Biochemist: The target is HPt domain-containing protein from Spirosoma.
Target sequence: MTNVARELRVTGAGGGDPTERYQLLDIQFLTELYGDDKEYAACMLETFVDSVLPEFAVIHEQIQAQRWADVHPAIHKLRPTVLMVGLTHLEASLILLESLLFKQDQADRINAIWQDFYTTLQSQHPLLEAEWQRYLTTPNL
Starting binder, a minibinder: MTLSREEFEKLWKKAEEWHDELVEILSERKKKDPLNSERLIQYKEINQDVFEFLKEMYEKGVGDSRRFLRLVKRMKKAAERFKKRYR

A model of the two together, with the target as the first chain:
């Protein structure tokens, strides 16, 4: 759902939209992690956007250049980072990538898994932002 | 607006103390609570990652000191909440 369409529907329709409340975010995990401290959650989202997302582009370039010694520690660091913003479903891909980086002759698999991860996250970035805004402005259940 | 070097050093040392306390609490609870061990490992790893972000801000020095201050304040509150929940 685009930001423009969402804004129009919110001002006119109220909160009973039958679309899924959260398609990307693990709200239960976020609530357990941050409790009622929505300001901490906001600070962590800001940190993710400002400090983590730029590293994805760097990691992408390193994988394209097959600089595996640089890639491995970067992937290892990403694992808790995706949890921090509620993307718990992405952890398994990062665990698999890390395991492949210890093996020889895995470049095709590493590239395929990373490319799927990276393009998926890039395409879902607007929805992620929208769900985070909803989470930050909605009281916990 | 901009923290002095001395102010950065003081806040950094407090953040290290809170981080060390939190890591210890979560590690000890993990030993006592095997049914939740995976979740406690995840929480420990996340708090270590947050500490590394704070460290990067500190090492870059003269950046946005408001972001550094906000993160330190929220880390303190999170550490207090985890200590209460998991002690």
């Amino acid at each position: 759902m685009t930001n423009v369409a969402r804004e129009l529907r919110v001002t006119g329709a109220g909160g009973g939209d039958p679309t899924e409340r959260y398609q990307l975010l693990d709200i239960q995990f976020l609530t357990e992690l941050y409790g009622d401290d929505k300001e901490y959650a906001a600070c962590m989202l800001e940190t993710f956007v400002d400090s983590v997302l730029p590293e994805f582009a760097v990691i992408h370039e390193q994988i394209q250049a097959q600089r595996w010694a640089d890639v491995h520690p970067a992937i290892h660091k990403l694992r808790p980072t995706v949890l921090m913003v509620g993307l718990t479903h992405l952890e398994a891909s990062l665990i698999l990538l890390e395991s492949l980086l210890f093996k020889q002759d895995q470049a095709d698999r590493i590239n395929a898994i990373w490319q799927d991860f990276y393009t998926t996250l890039q395409s879902q970035h607007p929805l992620l932002e929208a769900e985070w805004q909803r989470y930050l402005t909605t009281p916990n259940l | 607006m901009t923290l002095s070097r001395e102010e950065f050093e003081k806040l950094w040392k407090k953040a290290e103390e809170w981080h060390d306390e939190l890591v210890e609490i979560l590690s000890e609870r993990k030993k006592k609570d095997p049914l939740n061990s995976e979740r406690l490992i995840q929480y420990k790893e996340i708090n270590q990652d947050v500490f590394e972000f704070l460290k990067e801000m500190y090492e870059k020095g003269v950046g946005d000191s408001r972001r550094f201050l906000r993160l330190v304040k929220r880390m303190k509150k999170a550490a207090e909440r985890f200590k209460k929940r998991y002690r």
The structures and binding effects discussed here are all computed, and only experiments could confirm them. The first round is R70K, on helix 3 of the binder. What does Arg70 do beforehand, and what follows?

Structural biologist: Arg70 forms salt bridges with the target's Glu39 and Glu46 and rests against Cys43. The substitution is predicted to weaken binding, and the starting design stays the reference. Lys70 keeps only the Cys43 contact, and the binder's Glu56 also loses its salt bridge with the target's Lys77. Lysine's smaller charged group is probably less able to serve two acids at once.

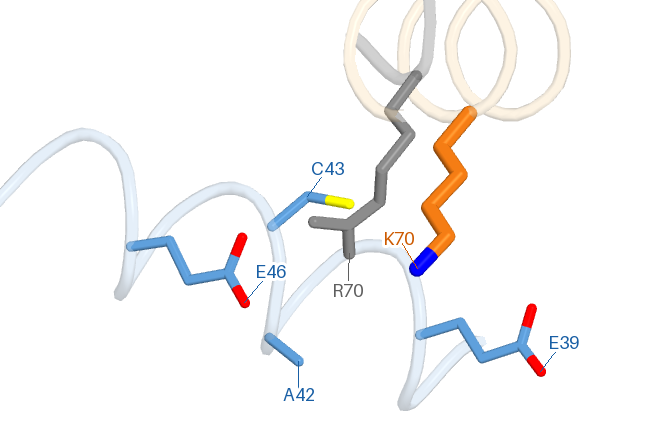
Close-up of R70K, with the old binder side chain in gray, the new one in orange and the target's Glu39, Ala42, Cys43 and Glu46 in blue. The close-ups each come from a single predicted structure, whose polar contacts are dashed; a bond that most other predictions lack is treated as absent in the text.

Biochemist: Next is Q42S, on helix 2.

Structural biologist: Gln42 lies against the target's Phe29 and Leu83 and hydrogen-bonds to Glu91. With serine there, the design is much less likely to bind, by the model, so the reference is unchanged. The prediction no longer places the binder reliably, so there are no new contacts to read. Serine is probably too short to cover the same surface.

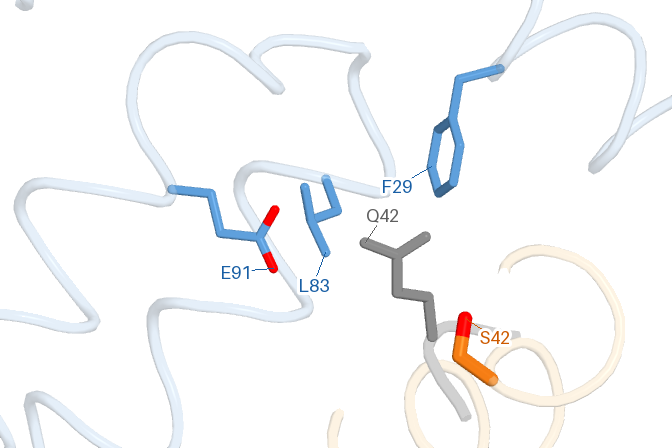
Close-up of Q42S, with the target's Phe29, Leu83 and Glu91.

Biochemist: E38K, also on helix 2, reverses a charge. Does Glu38 touch anything?

Structural biologist: Nothing steadily. Yet predicted affinity increases greatly, and Lys38 is carried into the new reference. The lysine only grazes the target's Glu91. Swapping a negative charge for a positive one near that acid plausibly helps, though so slight a contact does not explain the size of the effect.

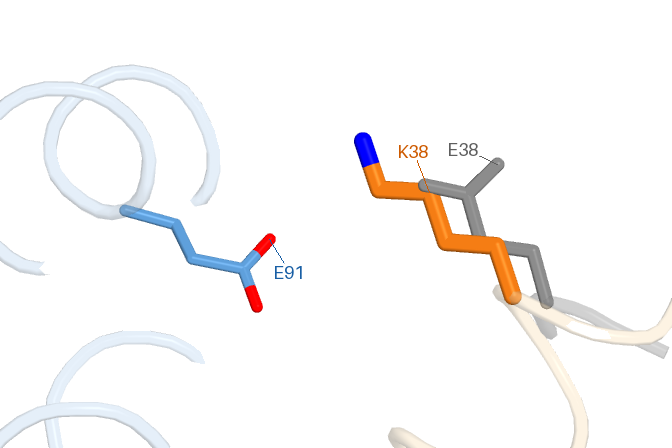
Close-up of E38K, with the target's Glu91.

Biochemist: Three substitutions now come together: Q42L and D49V on helix 2, and F82Y on helix 3.

Structural biologist: Beforehand, Gln42 has the contacts already described, Asp49 sits against the target's Pro80, and Phe82 against Leu33. The predicted effect of the trio is strongly negative, and the reference stands. Leu42 still covers Phe29 and Leu83 but loses the hydrogen bond to Glu91; Val49 moves to Thr81, and Tyr82 has no steady contact. The binder also shifts, costing Arg39 and Tyr43 their packing on Phe29. The added hydroxyl of Tyr82 may suit a greasy contact poorly, but the trio cannot be separated.

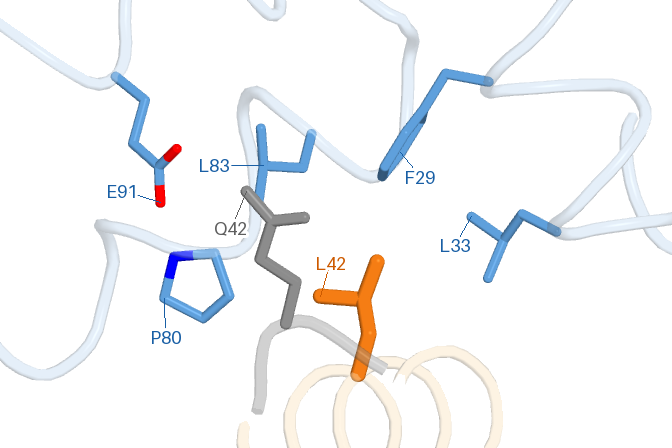
Close-up of Q42L, with the target's Phe29, Leu33, Pro80, Leu83 and Glu91.

Biochemist: Another trio: R39L and Q42I on helix 2, with M75W on helix 3.

Structural biologist: Arg39 packs against the target's Phe29 and pairs with Glu32, Gln42 is as before, and Met75 just reaches Tyr40. Together the changes are predicted to bind far more weakly, so none is kept. No dependable pose emerges. Losing the positive charge that faces Glu32 is a likely contributor, but no single change can be blamed.

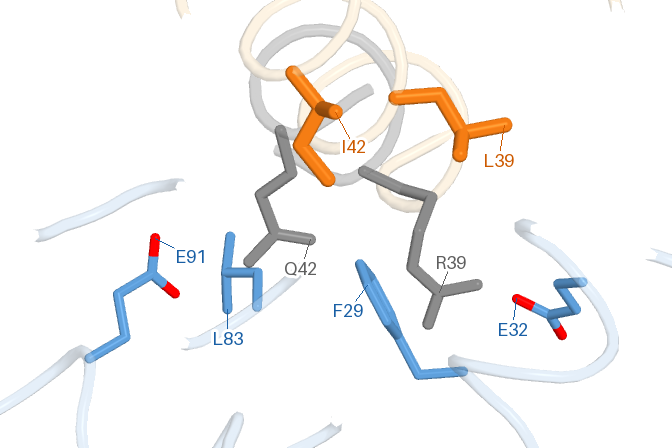
Close-up of R39L and Q42I, with the variant laid onto the earlier design's pose and the target's Phe29, Glu32, Leu83 and Glu91.

Biochemist: What about R74N alone, on helix 3?

Structural biologist: In this reference, Arg74 forms salt bridges with the target's Asp37 and Glu39 and also packs on Tyr40. By the model, the asparagine variant binds much more weakly, and it is set aside. Asn74 keeps only Tyr40. The binder's Lys77 picks up a salt bridge with Asp37, but that does not appear to make up for the charge lost at 74.

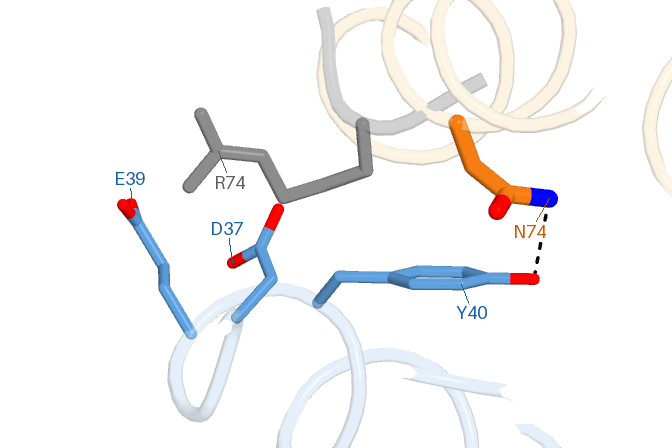
Close-up of R74N, with the target's Asp37, Glu39 and Tyr40.

Biochemist: Then E45Y on helix 2, together with R67K and K77I on helix 3.

Structural biologist: Glu45 pairs with the target's Arg79 and touches Pro80, though it also lies near the like-charged Glu91. Arg67 pairs with Asp50, and Lys77 makes a marginal contact with Asp37. Predicted affinity decreases sharply, leaving the reference alone. The new complex has no trustworthy pose. Tyrosine cannot replace Glu45's charge opposite Arg79, which may matter, but this round does not isolate it.

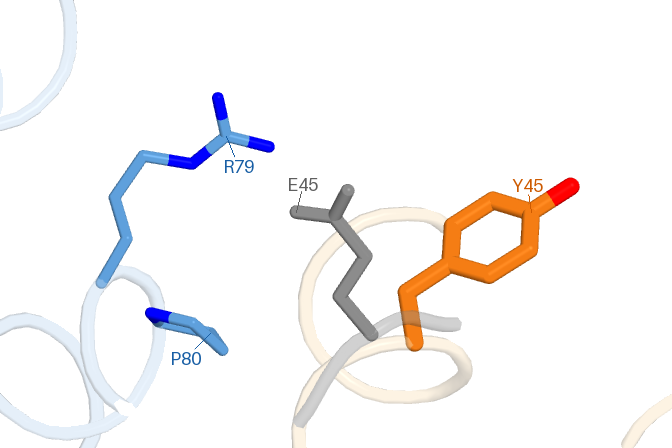
Close-up of E45Y, with the target's Arg79 and Pro80.

Biochemist: The next three are all on helix 3: K73R, K77V and R81H.

Structural biologist: Lys73 has no steady contact and Lys77 only a faint one with the target's Asp37. Arg81 hydrogen-bonds to the backbone of Leu33 and Tyr34 and packs on Tyr34 and Gly35. The set is predicted to strengthen binding greatly, and all three join Lys38 in the new reference. Arg73 now pairs with Glu39, Val77 nestles against Glu39, Tyr40 and Cys43, and His81 contacts Tyr34, Asp37 and Tyr40, with a hydrogen bond to Asp37. The pose shifts too, and Arg74 now engages Glu46, Asp50 and Thr47. A greasy side chain beside Tyr40 and Cys43 seems a sensible match, but the gain belongs to the set.

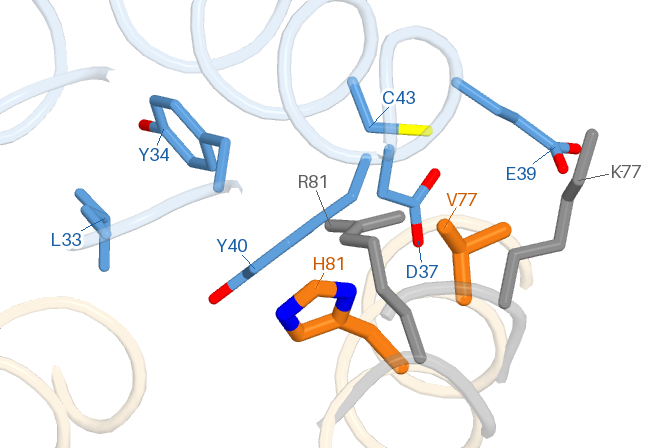
Close-up of K77V and R81H, with the old binder laid onto the new pose and the target's Leu33, Tyr34, Asp37, Glu39, Tyr40 and Cys43.

Biochemist: From that reference, E52Q on helix 2 is combined with R74P and A78D on helix 3.

Structural biologist: Glu52 lightly brushes the target's Lys77. Arg74 forms salt bridges with Glu46 and Asp50, hydrogen-bonds to Thr47 and packs on Cys43, while Ala78 sits on Tyr40. The combination is far less likely to bind, by the model, and is dropped. Its pose is unreliable. Proline tends to disrupt helices, so R74P is a natural suspect, though not an isolated one.

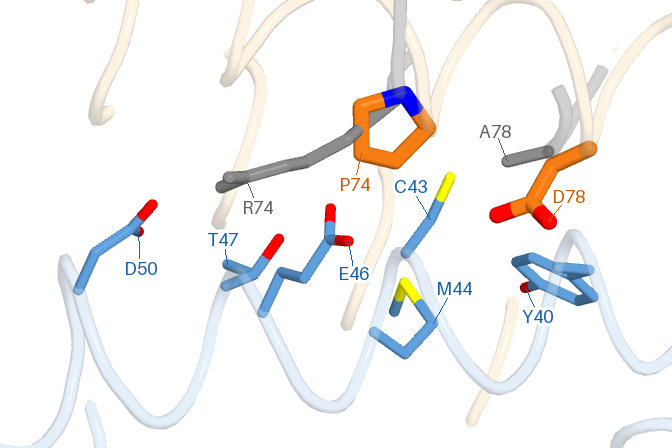
Close-up of R74P and A78D, with the variant laid onto the earlier design's pose and the target's Tyr40, Cys43, Met44, Glu46, Thr47 and Asp50.

Biochemist: E56D, on helix 2, keeps the charge but shortens the side chain.

Structural biologist: Glu56 pairs with the target's Lys77 but sits close to the like-charged Glu55. Predicted affinity is essentially unchanged, so the reference keeps Glu56. Asp56 has no steady contact. Being shorter, it probably gives up the attraction and the repulsion together.

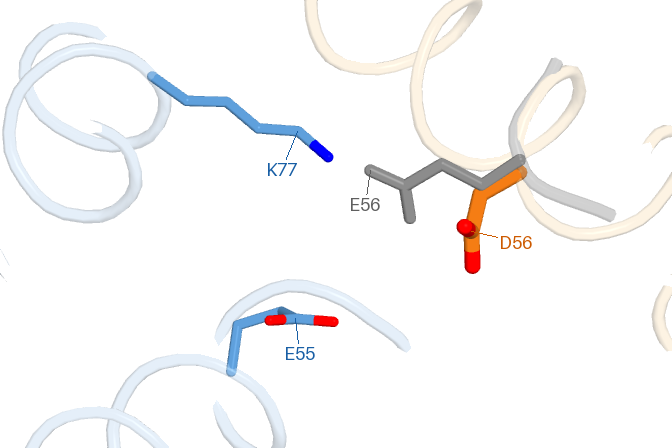
Close-up of E56D, with the target's Glu55 and Lys77.

Biochemist: Now R39V and E45N on helix 2, plus R67Y on helix 3.

Structural biologist: Arg39 holds the target's Phe29 and Glu32, Glu45 holds Arg79 and Pro80, and Arg67 hydrogen-bonds to Ser51. The predicted effect is heavily negative, and the reference is retained. Val39 and Asn45 make no steady contact, Tyr67 merely skims Asp50, and the pose shifts. Two salt bridges vanish with the charged side chains, a plausible shared cause.

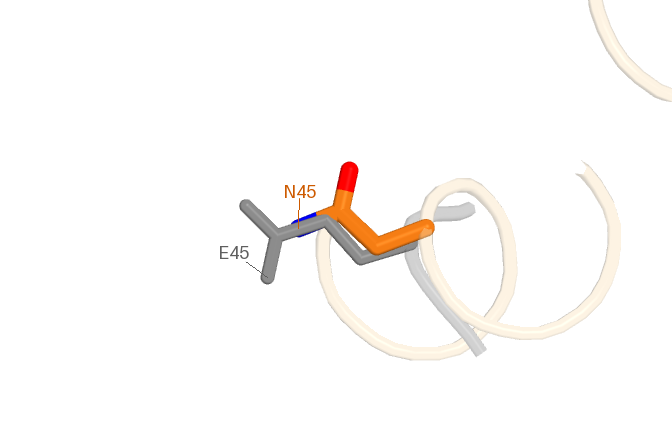
Close-up of E45N, with the old binder laid onto the new pose and no target residue near enough to be drawn.

Biochemist: H81Y tests one of the newer residues by itself.

Structural biologist: His81 packs among the target's Tyr34, Asp37 and Tyr40 and hydrogen-bonds to Asp37. Tyrosine there is predicted to weaken binding severely, so His81 stays. With no reliable pose, the contacts cannot explain why; tyrosine's greater bulk is one possibility.

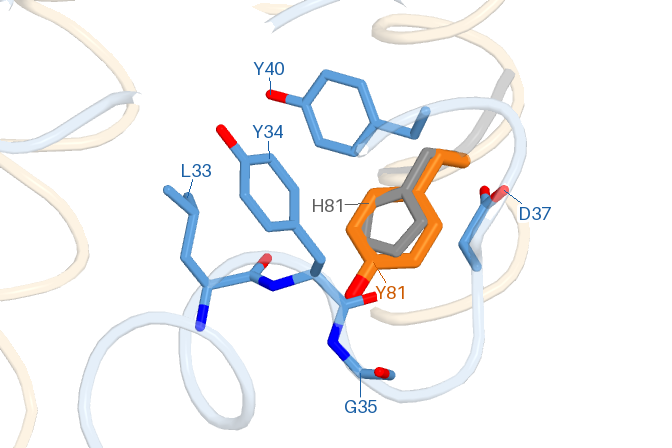
Close-up of H81Y, with the variant laid onto the earlier design's pose and the target's Leu33, Tyr34, Gly35, Asp37 and Tyr40.

Biochemist: Three helix 2 changes follow: I46L, D49V and F53L.

Structural biologist: Ile46 fills in against the target's Leu33, Pro80, Leu83 and Met84. Asp49 touches Lys77 and Thr81, and Phe53 spans Thr47, Ser51, Val52, Glu55 and Lys77. The model sees about the same binding, and the reference is not replaced. Leu46 loses only Leu83, Val49 keeps Thr81, and Leu53 keeps just Ser51. The new side chains are all nonpolar, which may preserve enough burial, but offsetting effects could be hidden.

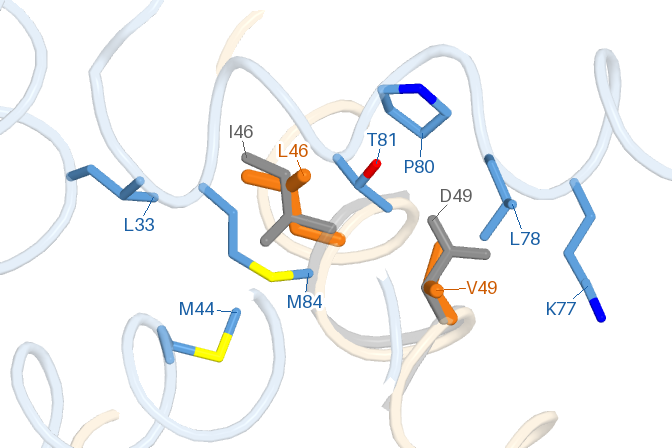
Close-up of I46L and D49V, with the target's Leu33, Met44, Lys77, Leu78, Pro80, Thr81 and Met84.

Biochemist: Next, R39L on helix 2 with R73K and A78G on helix 3.

Structural biologist: Arg39 pairs with the target's Glu32 and packs on Phe29, Arg73 pairs with Glu39, and Ala78 rests on Tyr40. This trio is predicted to bind much more weakly, and the reference holds. No dependable pose remains. Leucine again removes the charge facing Glu32, a likely but unisolated factor.

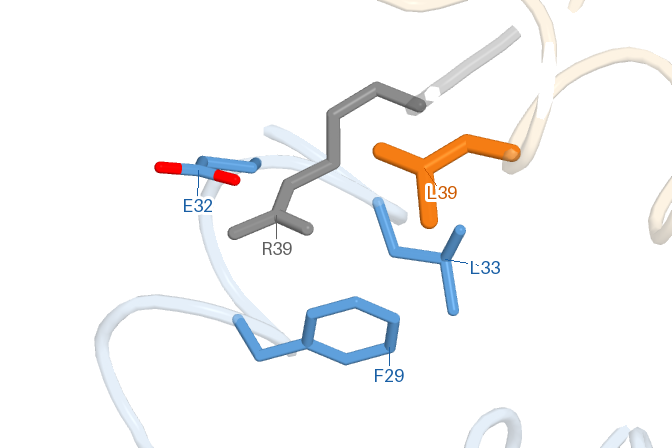
Close-up of R39L, with the target's Phe29, Glu32 and Leu33.

Biochemist: E45Y returns, this time alone.

Structural biologist: Glu45 still has its salt bridge with the target's Arg79 and its contact with Pro80. Predicted affinity falls steeply, and Glu45 remains. Tyr45 keeps Pro80 but not the salt bridge, so the lost charge is the likeliest cause.

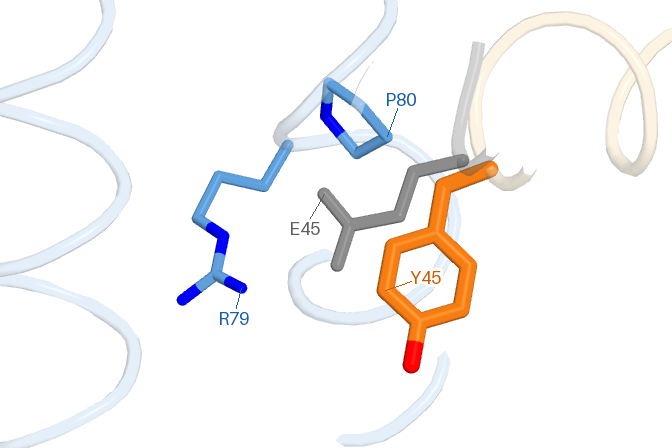
Close-up of E45Y, with the target's Arg79 and Pro80.

Biochemist: And H81M, another single change on helix 3?

Structural biologist: It replaces the histidine that meets the target's Tyr34, Asp37 and Tyr40. By the model, binding is far less likely, and the reference is kept. Again the pose is unreliable. Methionine lacks histidine's polar ring and cannot readily replace its hydrogen bond to Asp37.

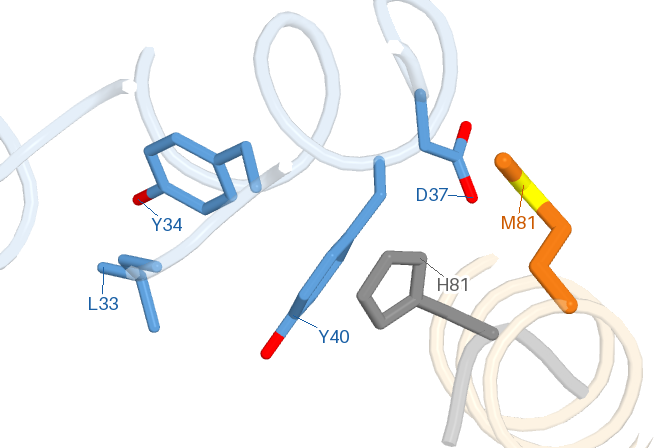
Close-up of H81M, with the variant laid onto the earlier design's pose and the target's Leu33, Tyr34, Asp37 and Tyr40.

Biochemist: Q42R, E52P and E56R all fall on helix 2.

Structural biologist: Gln42 now touches only the target's Leu83, Glu52 grazes Lys77, and Glu56 pairs with Lys77 near Glu55. Together the substitutions have a large negative predicted effect, so none is adopted. No pose can be trusted. A proline within the helix is a probable problem, but its share is unknown.

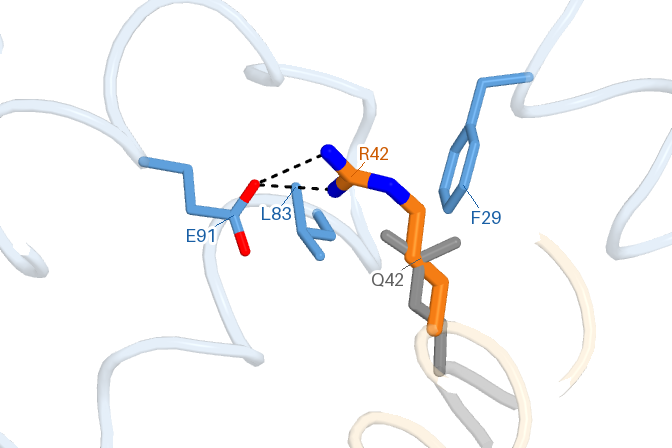
Close-up of Q42R, with the target's Phe29, Leu83 and Glu91.

Biochemist: Consider Q42L on helix 2 with R67A and R74N on helix 3.

Structural biologist: Gln42 touches the target's Leu83, Arg67 hydrogen-bonds to Ser51, and Arg74 has its salt bridges with Glu46 and Asp50 plus contacts with Cys43 and Thr47. Predicted binding barely moves, and the reference stays put. Leu42 reaches Phe29 as well as Leu83, Ala67 touches nothing steadily, and Asn74 keeps Cys43 and Thr47 without the salt bridges. Arg39 also loses Phe29 and Glu32. Extra nonpolar contact from Leu42 may offset some losses, but the contacts do not settle it.

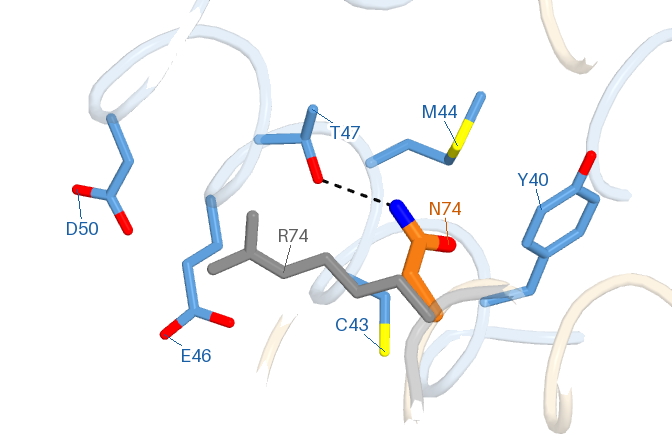
Close-up of R74N, with the target's Tyr40, Cys43, Met44, Glu46, Thr47 and Asp50.

Biochemist: Which design stands at the end?

Structural biologist: The one carrying E38K, K73R, K77V and R81H, predicted to bind far more tightly than the start.
Final binder sequence: MTLSREEFEKLWKKAEEWHDELVEILSERKKKDPLNSKRLIQYKEINQDVFEFLKEMYEKGVGDSRRFLRLVRRMKVAAEHFKKRYR

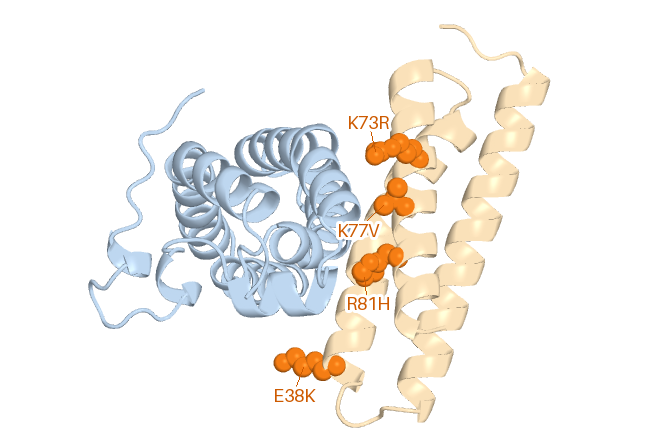
The whole final complex, with the target in pale blue, the binder in pale orange and the side chains that differ from the start as orange spheres.

Biochemist: What, then, does this target want from a binder?

Structural biologist: The predictions favor two binder helices with charges matched to the target's. On helix 3, position 81 favors histidine beside Tyr34, Asp37 and Tyr40; tyrosine and methionine each fare far worse alone. Position 70 favors arginine over lysine near the target's acids. Valine at 77 and arginine at 73 belong to a favorable set, so their separate shares are unknown. Arginine at 74 matters in the earlier pose, but asparagine is tolerated in one later combination.

On helix 2, position 45 favors an acid facing Arg79, and position 38 favors lysine near Glu91. Position 42 needs more reach than serine; leucine appears in both a poor combination and a neutral one. Arginine at 39 suits Phe29 and Glu32, though its replacements are tested only in company. Nonpolar side chains at 46 and 53 suit the greasy patch around Leu33, Pro80 and Met84, with some freedom in their shape. Position 56 tolerates aspartate.

The predictions advise against giving up the charge at 45 or altering His81, and suggest caution with proline inside either helix, since both combinations containing it do badly.